# Reading the interface of a minibinder, side chain by side chain

The target was [ribosomal protein bS18]-alanine N-acetyltransferase from Aeromonadaceae.

Target sequence: MQPEFRPLRPADLDAMLAVEQGAHAHPWSRSLLADAFGERYFTGALWQENALLGYFIADRVLDETTLMNICVAPEWQGRGLGRQLLEHYFARCRALGLGWLWLEVRASNRAALSLYASAGYEESGRRRNYYPTADGHEDAVLMQKRL

Starting minibinder sequence: SEREKAIEQAKELEKLVKGQDKFTKEEVKKAKDLFDFVIKLLKEVMASKESEEVKENFLNFYREVRRIALHIFQFREQ

A model of the two together, with the target as the first chain:
Amino acid sequence: MQPEFRPLRPADLDAMLAVEQGAHAHPWSRSLLADAFGERYFTGALWQENALLGYFIADRVLDETTLMNICVAPEWQGRGLGRQLLEHYFARCRALGLGWLWLEVRASNRAALSLYASAGYEESGRRRNYYPTADGHEDAVLMQKRL
Amino acid sequence: SEREKAIEQAKELEKLVKGQDKFTKEEVKKAKDLFDFVIKLLKEVMASKESEEVKENFLNFYREVRRIALHIFQFREQ
Repeated sequence: MQPEFRPLRPADLDAMLAVEQGAHAHPWSRSLLADAFGERYFTGALWQENALLGYFIADRVLDETTLMNICVAPEWQGRGLGRQLLEHYFARCRALGLGWLWLEVRASNRAALSLYASAGYEESGRRRNYYPTADGHEDAVLMQKRL
Repeated sequence: SEREKAIEQAKELEKLVKGQDKFTKEEVKKAKDLFDFVIKLLKEVMASKESEEVKENFLNFYREVRRIALHIFQFREQ
């Protein structure tokens, strides 16, 4: 069965939390995930029948959008689904008239940096040694894309 | 003014993100409340007759608050 895209609904919150907790070392709380259903947010999700494979949460403010959260369930990682979600996000941005896309990523997240660069994001700023870590500090990388 | 209050709160949150790598539920709520408040102010500024320089400066401030808030959301204490 080919996976299908649809937006998340409040009824999907339990499924979202399960994917979030499996995919992120520092998952969002249930309360913070529930905010994705607020007025300024839009979502995309990849489903196989009733199984949630992954999702994104983005906001829109003026003609800008920020990719706030994106993840794929661990058992489905490594199959290109993150890129499919990202391309769907771009299509949604075009449909909503959003011309300026941005995100932030820690410099240590080399896989995400590579994915975003290959998808046409460009580094627009960097804060050197900005965030503390267990062993020191690391850079925050700001990336942007124009549609 | 509302803008001055937002700037002061953003400075406090920036100190937090520079000084610790995990955040309490209360700190996450503060970040969320500030983010929502700054978006409200941004929409008002952009709809106003203020100069393009003022609008661009406030847009850059909003982007900074967004970055700080996203970081705090990511690193919430369990």

All structures and binding outcomes described here were predicted by computer rather than measured.

## Contacts spread across the binder's helices

The first design changed M to L at position 46, in helix 2, where the methionine rested against target L62. The prediction was a regression from the parent sequence, meaning the best design so far, here the starting one. The binder could no longer be placed reliably on the target. Leucine is also hydrophobic, but it is shorter and branched, so reach or flexibility may have mattered.

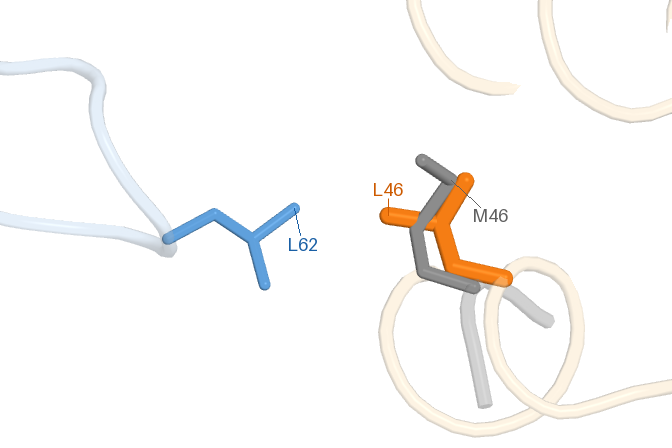
M to L at position 46, with the old side chain in gray, the new one in orange and target L62 in blue. In every panel, a dashed line is a polar contact in that particular model; the text goes by what most predictions agree on, which may be fewer bonds.

Next came E to D at position 64, in helix 3, where the binder's glutamate formed a salt bridge with target R127. Predicted affinity came out about even with the parent sequence, which was kept. The shorter aspartate hardly reached R127, while binder Q78 gained a hydrogen bond to the backbone of target A25. Either the bridge contributed little or the new bond offset it.

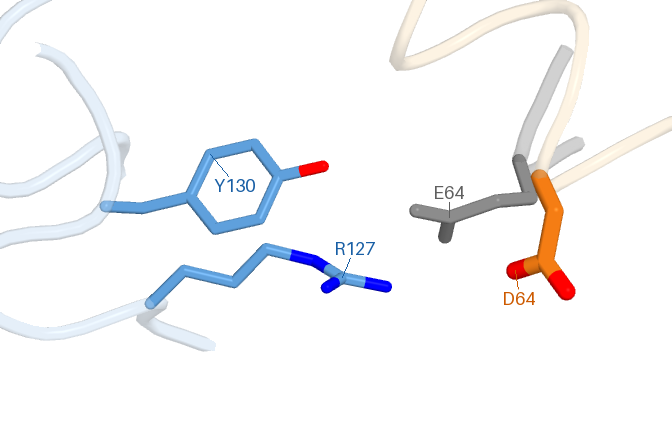
E to D at position 64, beside target R127 and Y130.

In helix 1, V to F at position 17 replaced a valine lying against target Y130 and Y131. Applied to the parent sequence, it was roughly neutral for predicted binding and was not retained. The phenylalanine found no lasting partner. The binder shifted, bringing its L70 against target T66 and its R76 to target E20 and H24, which perhaps compensated.

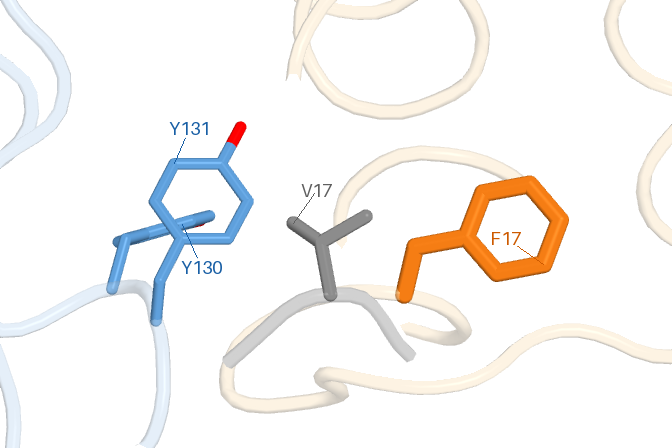
V to F at position 17, beside target Y130 and Y131.

K to L at position 32, in helix 2, removed a lysine that formed a salt bridge with target D35. Had it been adopted, the target would have been held about equally tightly, according to the prediction. The leucine met target L32, so hydrophobic contact may have substituted for the charge pair. Elsewhere, the binder gained contacts with target T66 and W28, while its M46 left target L62.

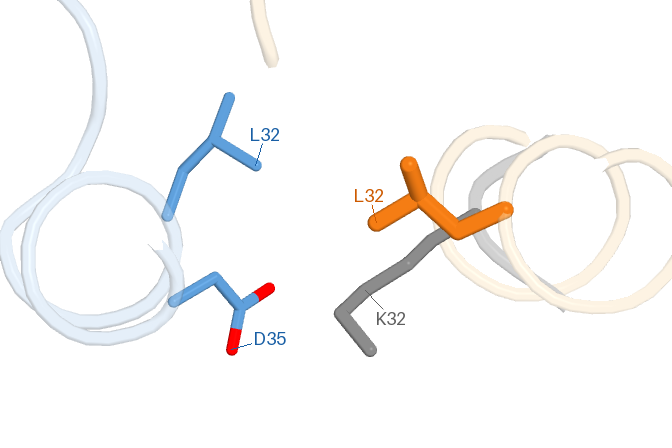
K to L at position 32, beside target L32 and D35.

## Helix 3 and the target's strands

One design combined Y to Q at position 62 with R to I at position 66. The tyrosine had touched target V61, while the arginine had paired with target E64, hydrogen-bonded to target T66 and leaned on target W102. This was a predicted regression from the parent sequence, with no dependable bound arrangement. Losing either the aromatic packing or the polar network could have been responsible.

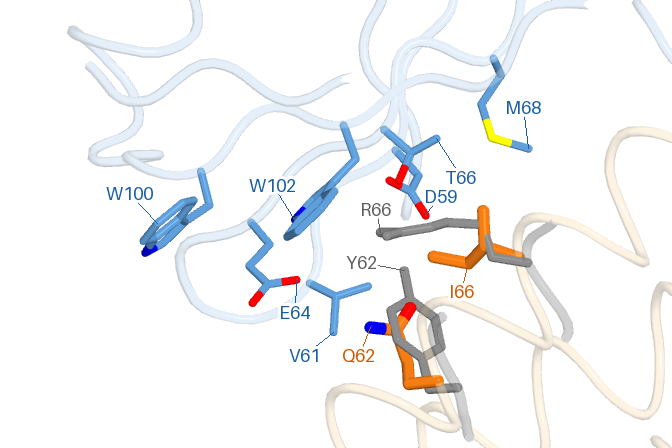
Y to Q at position 62 and R to I at position 66, among target residues including V61, E64, T66 and W102.

R to E at position 63 reversed the charge of an arginine that formed a salt bridge with target E64. Computed affinity came out far behind that of the parent sequence. No trustworthy complex emerged, so the explanation remained an inference: an acid facing target E64 would replace attraction with repulsion.

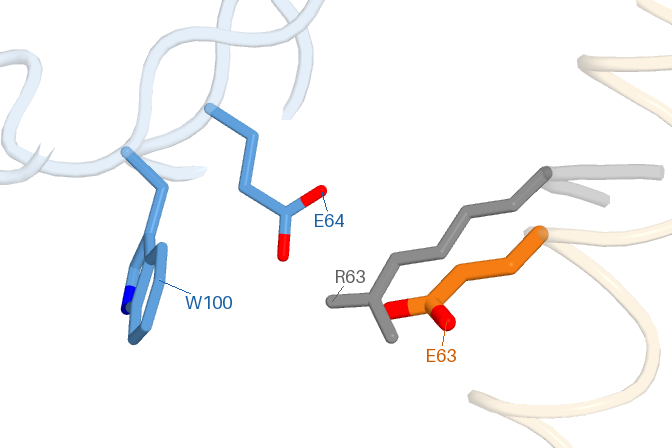
R to E at position 63, beside target E64 and W100.

Y to I at position 62 was paired with F to I at position 73. The tyrosine had lain against target V61, and the phenylalanine against target L32 and M68. Applied to the parent sequence, the pair disfavored predicted binding. Binder I62 had no stable contact and I73 kept only target L32, while binder R66 left target W102 and gained a bridge to target D59. The smaller side chains probably covered less hydrophobic surface, though neither could be blamed alone.

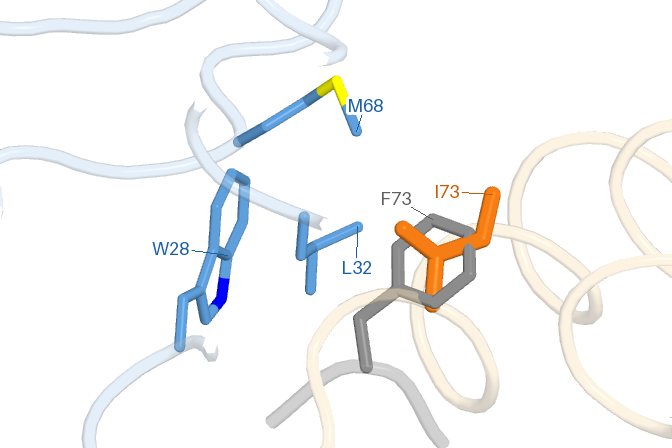
F to I at position 73, beside target W28, L32 and M68.

R to K at position 66 kept the positive charge at the site that contacted target E64, T66 and W102. With this change, the target was predicted to be held far more tightly, and the design became the parent sequence. The lysine retained the hydrogen bond to target T66 but formed its salt bridge with target D59. Binder K43, L59 and Q74 gained contacts, while K32, H71 and F73 lost some. Plausibly, the compact amine fitted better here and gave binder positions 63 and 66 separate acidic partners, where both had shared target E64.

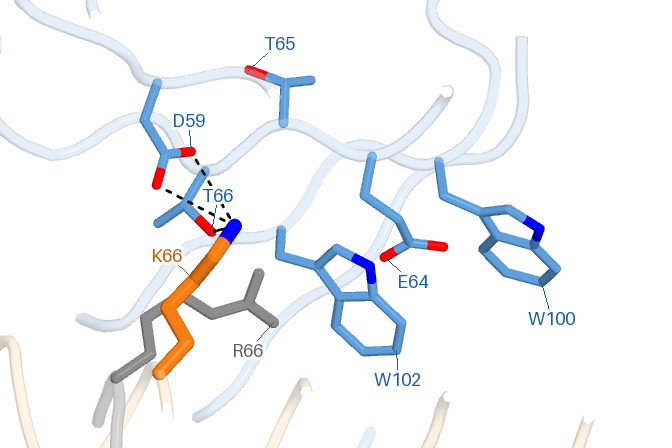
R to K at position 66, among target residues including D59, E64, T66 and W102.

## The target surface from H26 to R40

R to E at position 76 reversed a charge in the loop after helix 3, where the arginine now paired with target D35. The result was a predicted improvement on the parent sequence and was carried forward. The glutamate had no consistent partner. Binder V17 and F73 regained contact with target Y130 and L32 respectively, while binder K43 and Q74 each lost a contact. These exchanges did not clearly explain the gain.

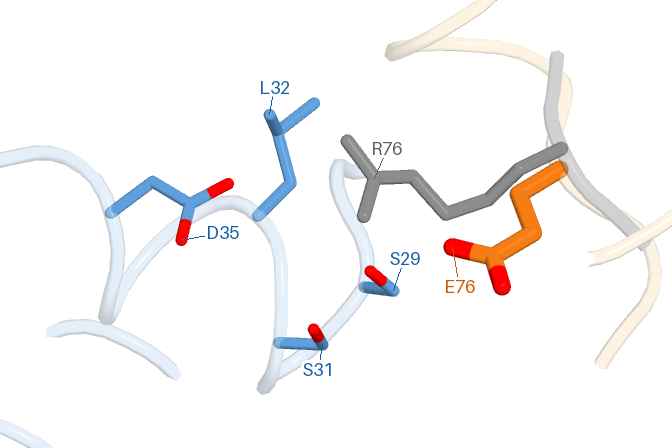
R to E at position 76, beside target S29, S31, L32 and D35.

Q to H at position 74, near the end of helix 3, replaced a glutamine resting on target W28. Set against the parent sequence, modelled affinity came out behind. The histidine lay against target H26 instead. Although contacts appeared elsewhere, binder L59 and R67 lost their packing against target E64 and E104 respectively. The rigid ring may have suited W28 less well than a flexible chain.

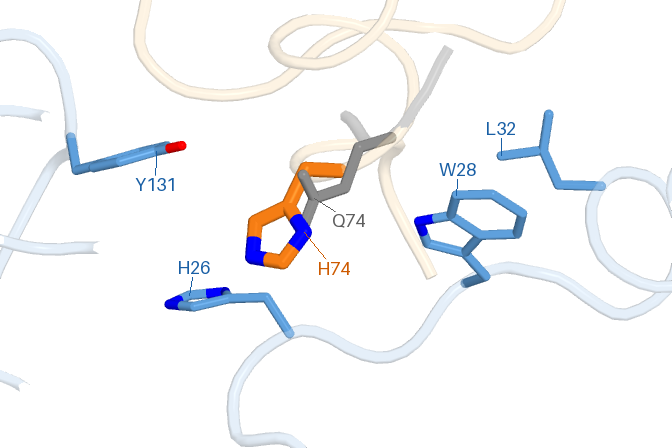
Q to H at position 74, beside target H26, W28, L32 and Y131.

F to E at position 35, in helix 2, came with F to M at position 73. The first phenylalanine had only grazed target R40 and D59, and the second had touched target L32. Applied together, the changes favored predicted binding, and both entered the parent sequence. Binder E35 formed a salt bridge with target R40, despite sitting near the like-charged D59, and binder M73 kept the L32 contact. The new bridge was a plausible cause, but neither change was tested alone.

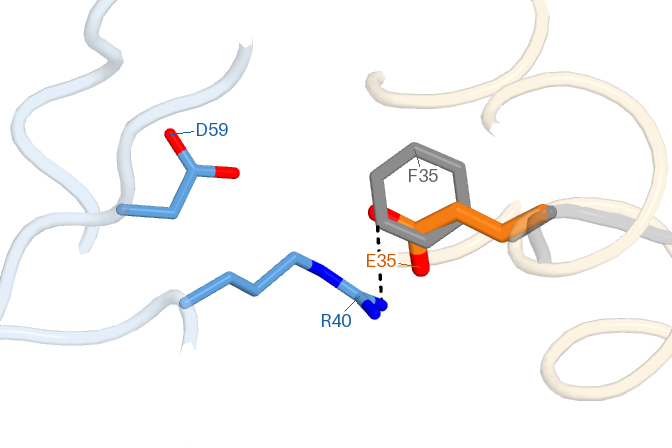
F to E at position 35, beside target R40 and D59.

## Around target E64, W102 and E104

R to K at position 67, in helix 3, replaced an arginine that formed a salt bridge with target E104 and packed against it and target L142. This was a computed regression from the parent sequence. The lysine kept the L142 contact and a backbone hydrogen bond to target Y130, but lost E104 and sat against the positively charged target R127. The same charge on a shorter side chain had apparently landed in a less welcoming spot.

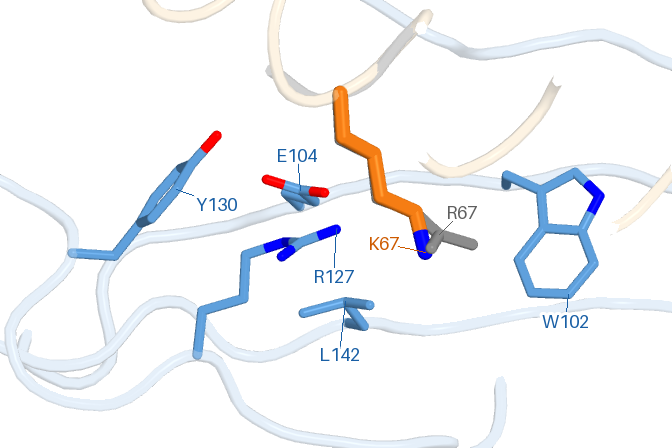
R to K at position 67, among target residues including E104, R127, Y130 and L142.

R to T at position 63 shortened a side chain that paired with target E64 and now also lay on target W102. Had it been adopted, the expected hold on the target would have been far weaker. Threonine scarcely reached E64, and binder V17 lost target Y130. Even without an opposing charge, giving up the arginine's bridge and packing seemed costly.

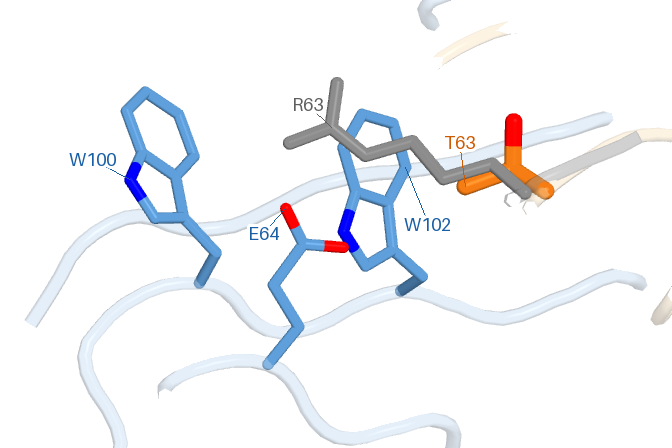
R to T at position 63, beside target E64, W100 and W102.

R to F at position 67 put an aromatic ring in place of the arginine that contacted target E104 and L142. Predicted affinity came out about even, and the parent sequence stood. The ring packed against target T66, W102, L103, E104 and L142, amid other rearrangements that included the loss of binder E64's bridge to target R127. Broad packing may have made up for the missing bridge to E104, something lysine had not offered.

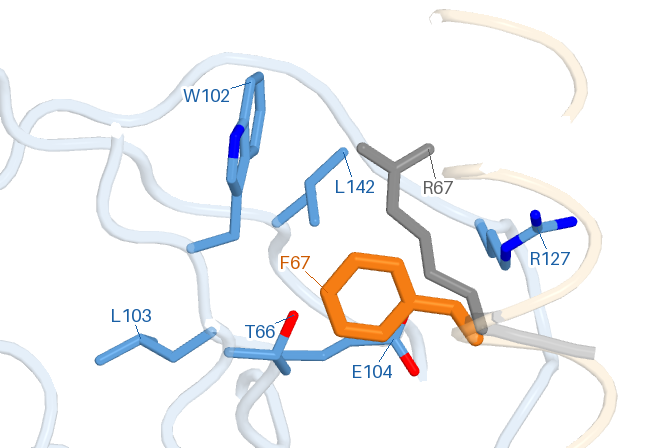
R to F at position 67, among target residues including T66, W102, L103, E104 and L142.

E to F at position 35 was combined with R to K at position 63. The glutamate had paired with target R40, and the arginine had engaged target E64 and W102. Applied to the parent sequence, the pair strongly disfavored predicted binding. Binder F35 touched R40 without a salt bridge, and K63 kept the bridge to target E64 but not the W102 contact. Binder R67 also lost its bridge to target E104 and its contact with L142. Arginine's flat end group may have mattered at position 63, but the accompanying change prevented a firm conclusion.

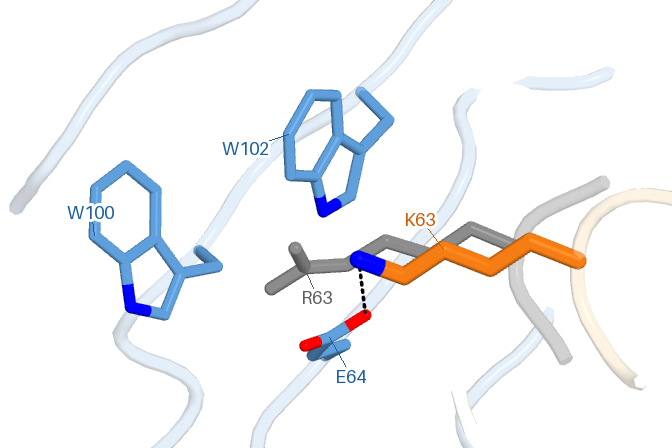
R to K at position 63, beside target E64, W100 and W102.

## Packing along the flanks of the interface

Y to W at position 62 and H to M at position 71 altered helix 3 residues that touched target V61 and Y130 respectively. Had they been adopted, the target would have been held more weakly, by prediction. The tryptophan added contact with target E64, which binder L59 lost, and the methionine added target Y131 and P132. The contacts did not readily explain the result, a reminder that touching more residues need not mean fitting better.

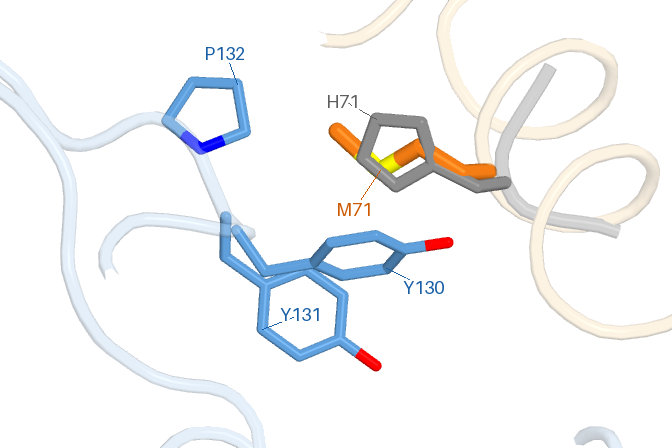
H to M at position 71, beside target Y130, Y131 and P132.

M to Q at position 46 and L to N at position 59 put amides where hydrophobic side chains in helices 2 and 3 had met target L62 and E64 respectively. The design was a predicted regression from the parent sequence. Binder Q46 still touched L62, whereas N59 only brushed target E64. Poorer nonpolar packing at either site could have accounted for it.

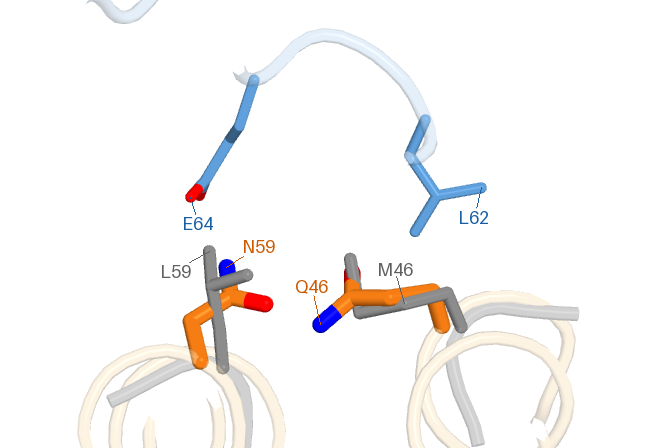
M to Q at position 46 and L to N at position 59, beside target L62 and E64.

Q to M at position 74 exchanged the glutamine on target W28 for a nonpolar chain of similar length. Modelled affinity came out about even with the parent sequence, which was kept. Methionine stayed on W28, unlike histidine, suggesting that flexible reach mattered more here than polarity.

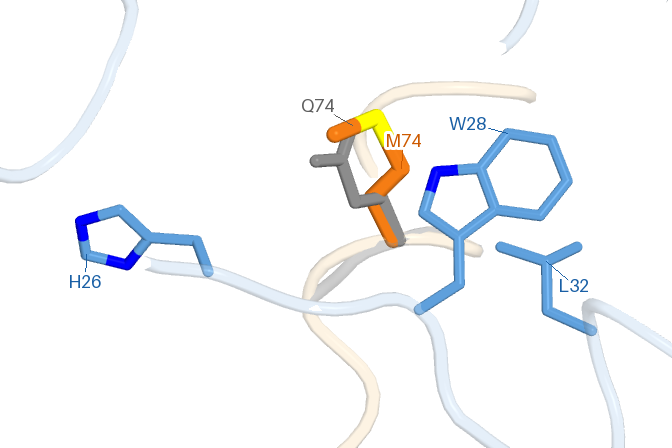
Q to M at position 74, beside target H26, W28 and L32.

## The interface as a whole

The best design carried F to E at position 35, R to K at position 66, F to M at position 73 and R to E at position 76. It was predicted to bind far better than the starting sequence, and its interface was modelled with confidence.

Best sequence: SEREKAIEQAKELEKLVKGQDKFTKEEVKKAKDLEDFVIKLLKEVMASKESEEVKENFLNFYREVKRIALHIMQFEEQ

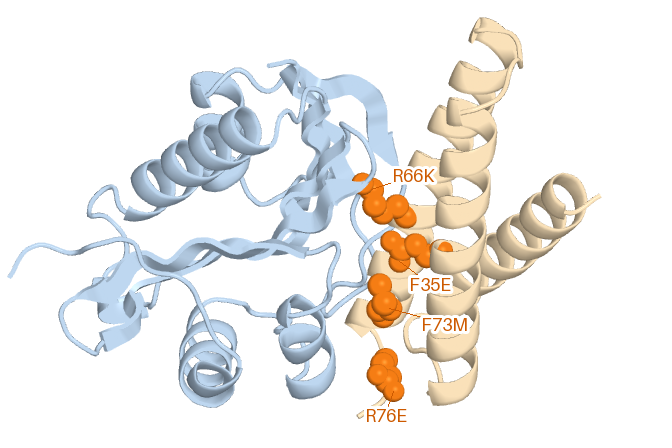
The whole final complex, with the target in pale blue, the binder in pale orange and the side chains that differ from the start as orange spheres.

The predictions favored a helix 3 that matched positive side chains to acids on the target's strands: arginine at position 63 for target E64 and neighboring W102, lysine at 66 for target D59 and T66, and arginine at 67 for target E104. Phenylalanine served about as well at 67, but lysine did not, so equal charge did not make residues interchangeable.

Around that core, they favored keeping binder M46 on target L62, binder L59 on target E64, binder Y62 on target V61, and a flexible glutamine or methionine at 74 on target W28. Glutamate was preferred to arginine at 76, and binder E35 and M73 were favored as a pair. Positions 17, 32 and 64 tolerated the replacements tried.

The predictions argued most strongly against an acidic or short side chain at position 63. They also disfavored leucine at 46, histidine at 74 and every combination that replaced binder Y62, although that tyrosine, like binder L59, was never changed alone.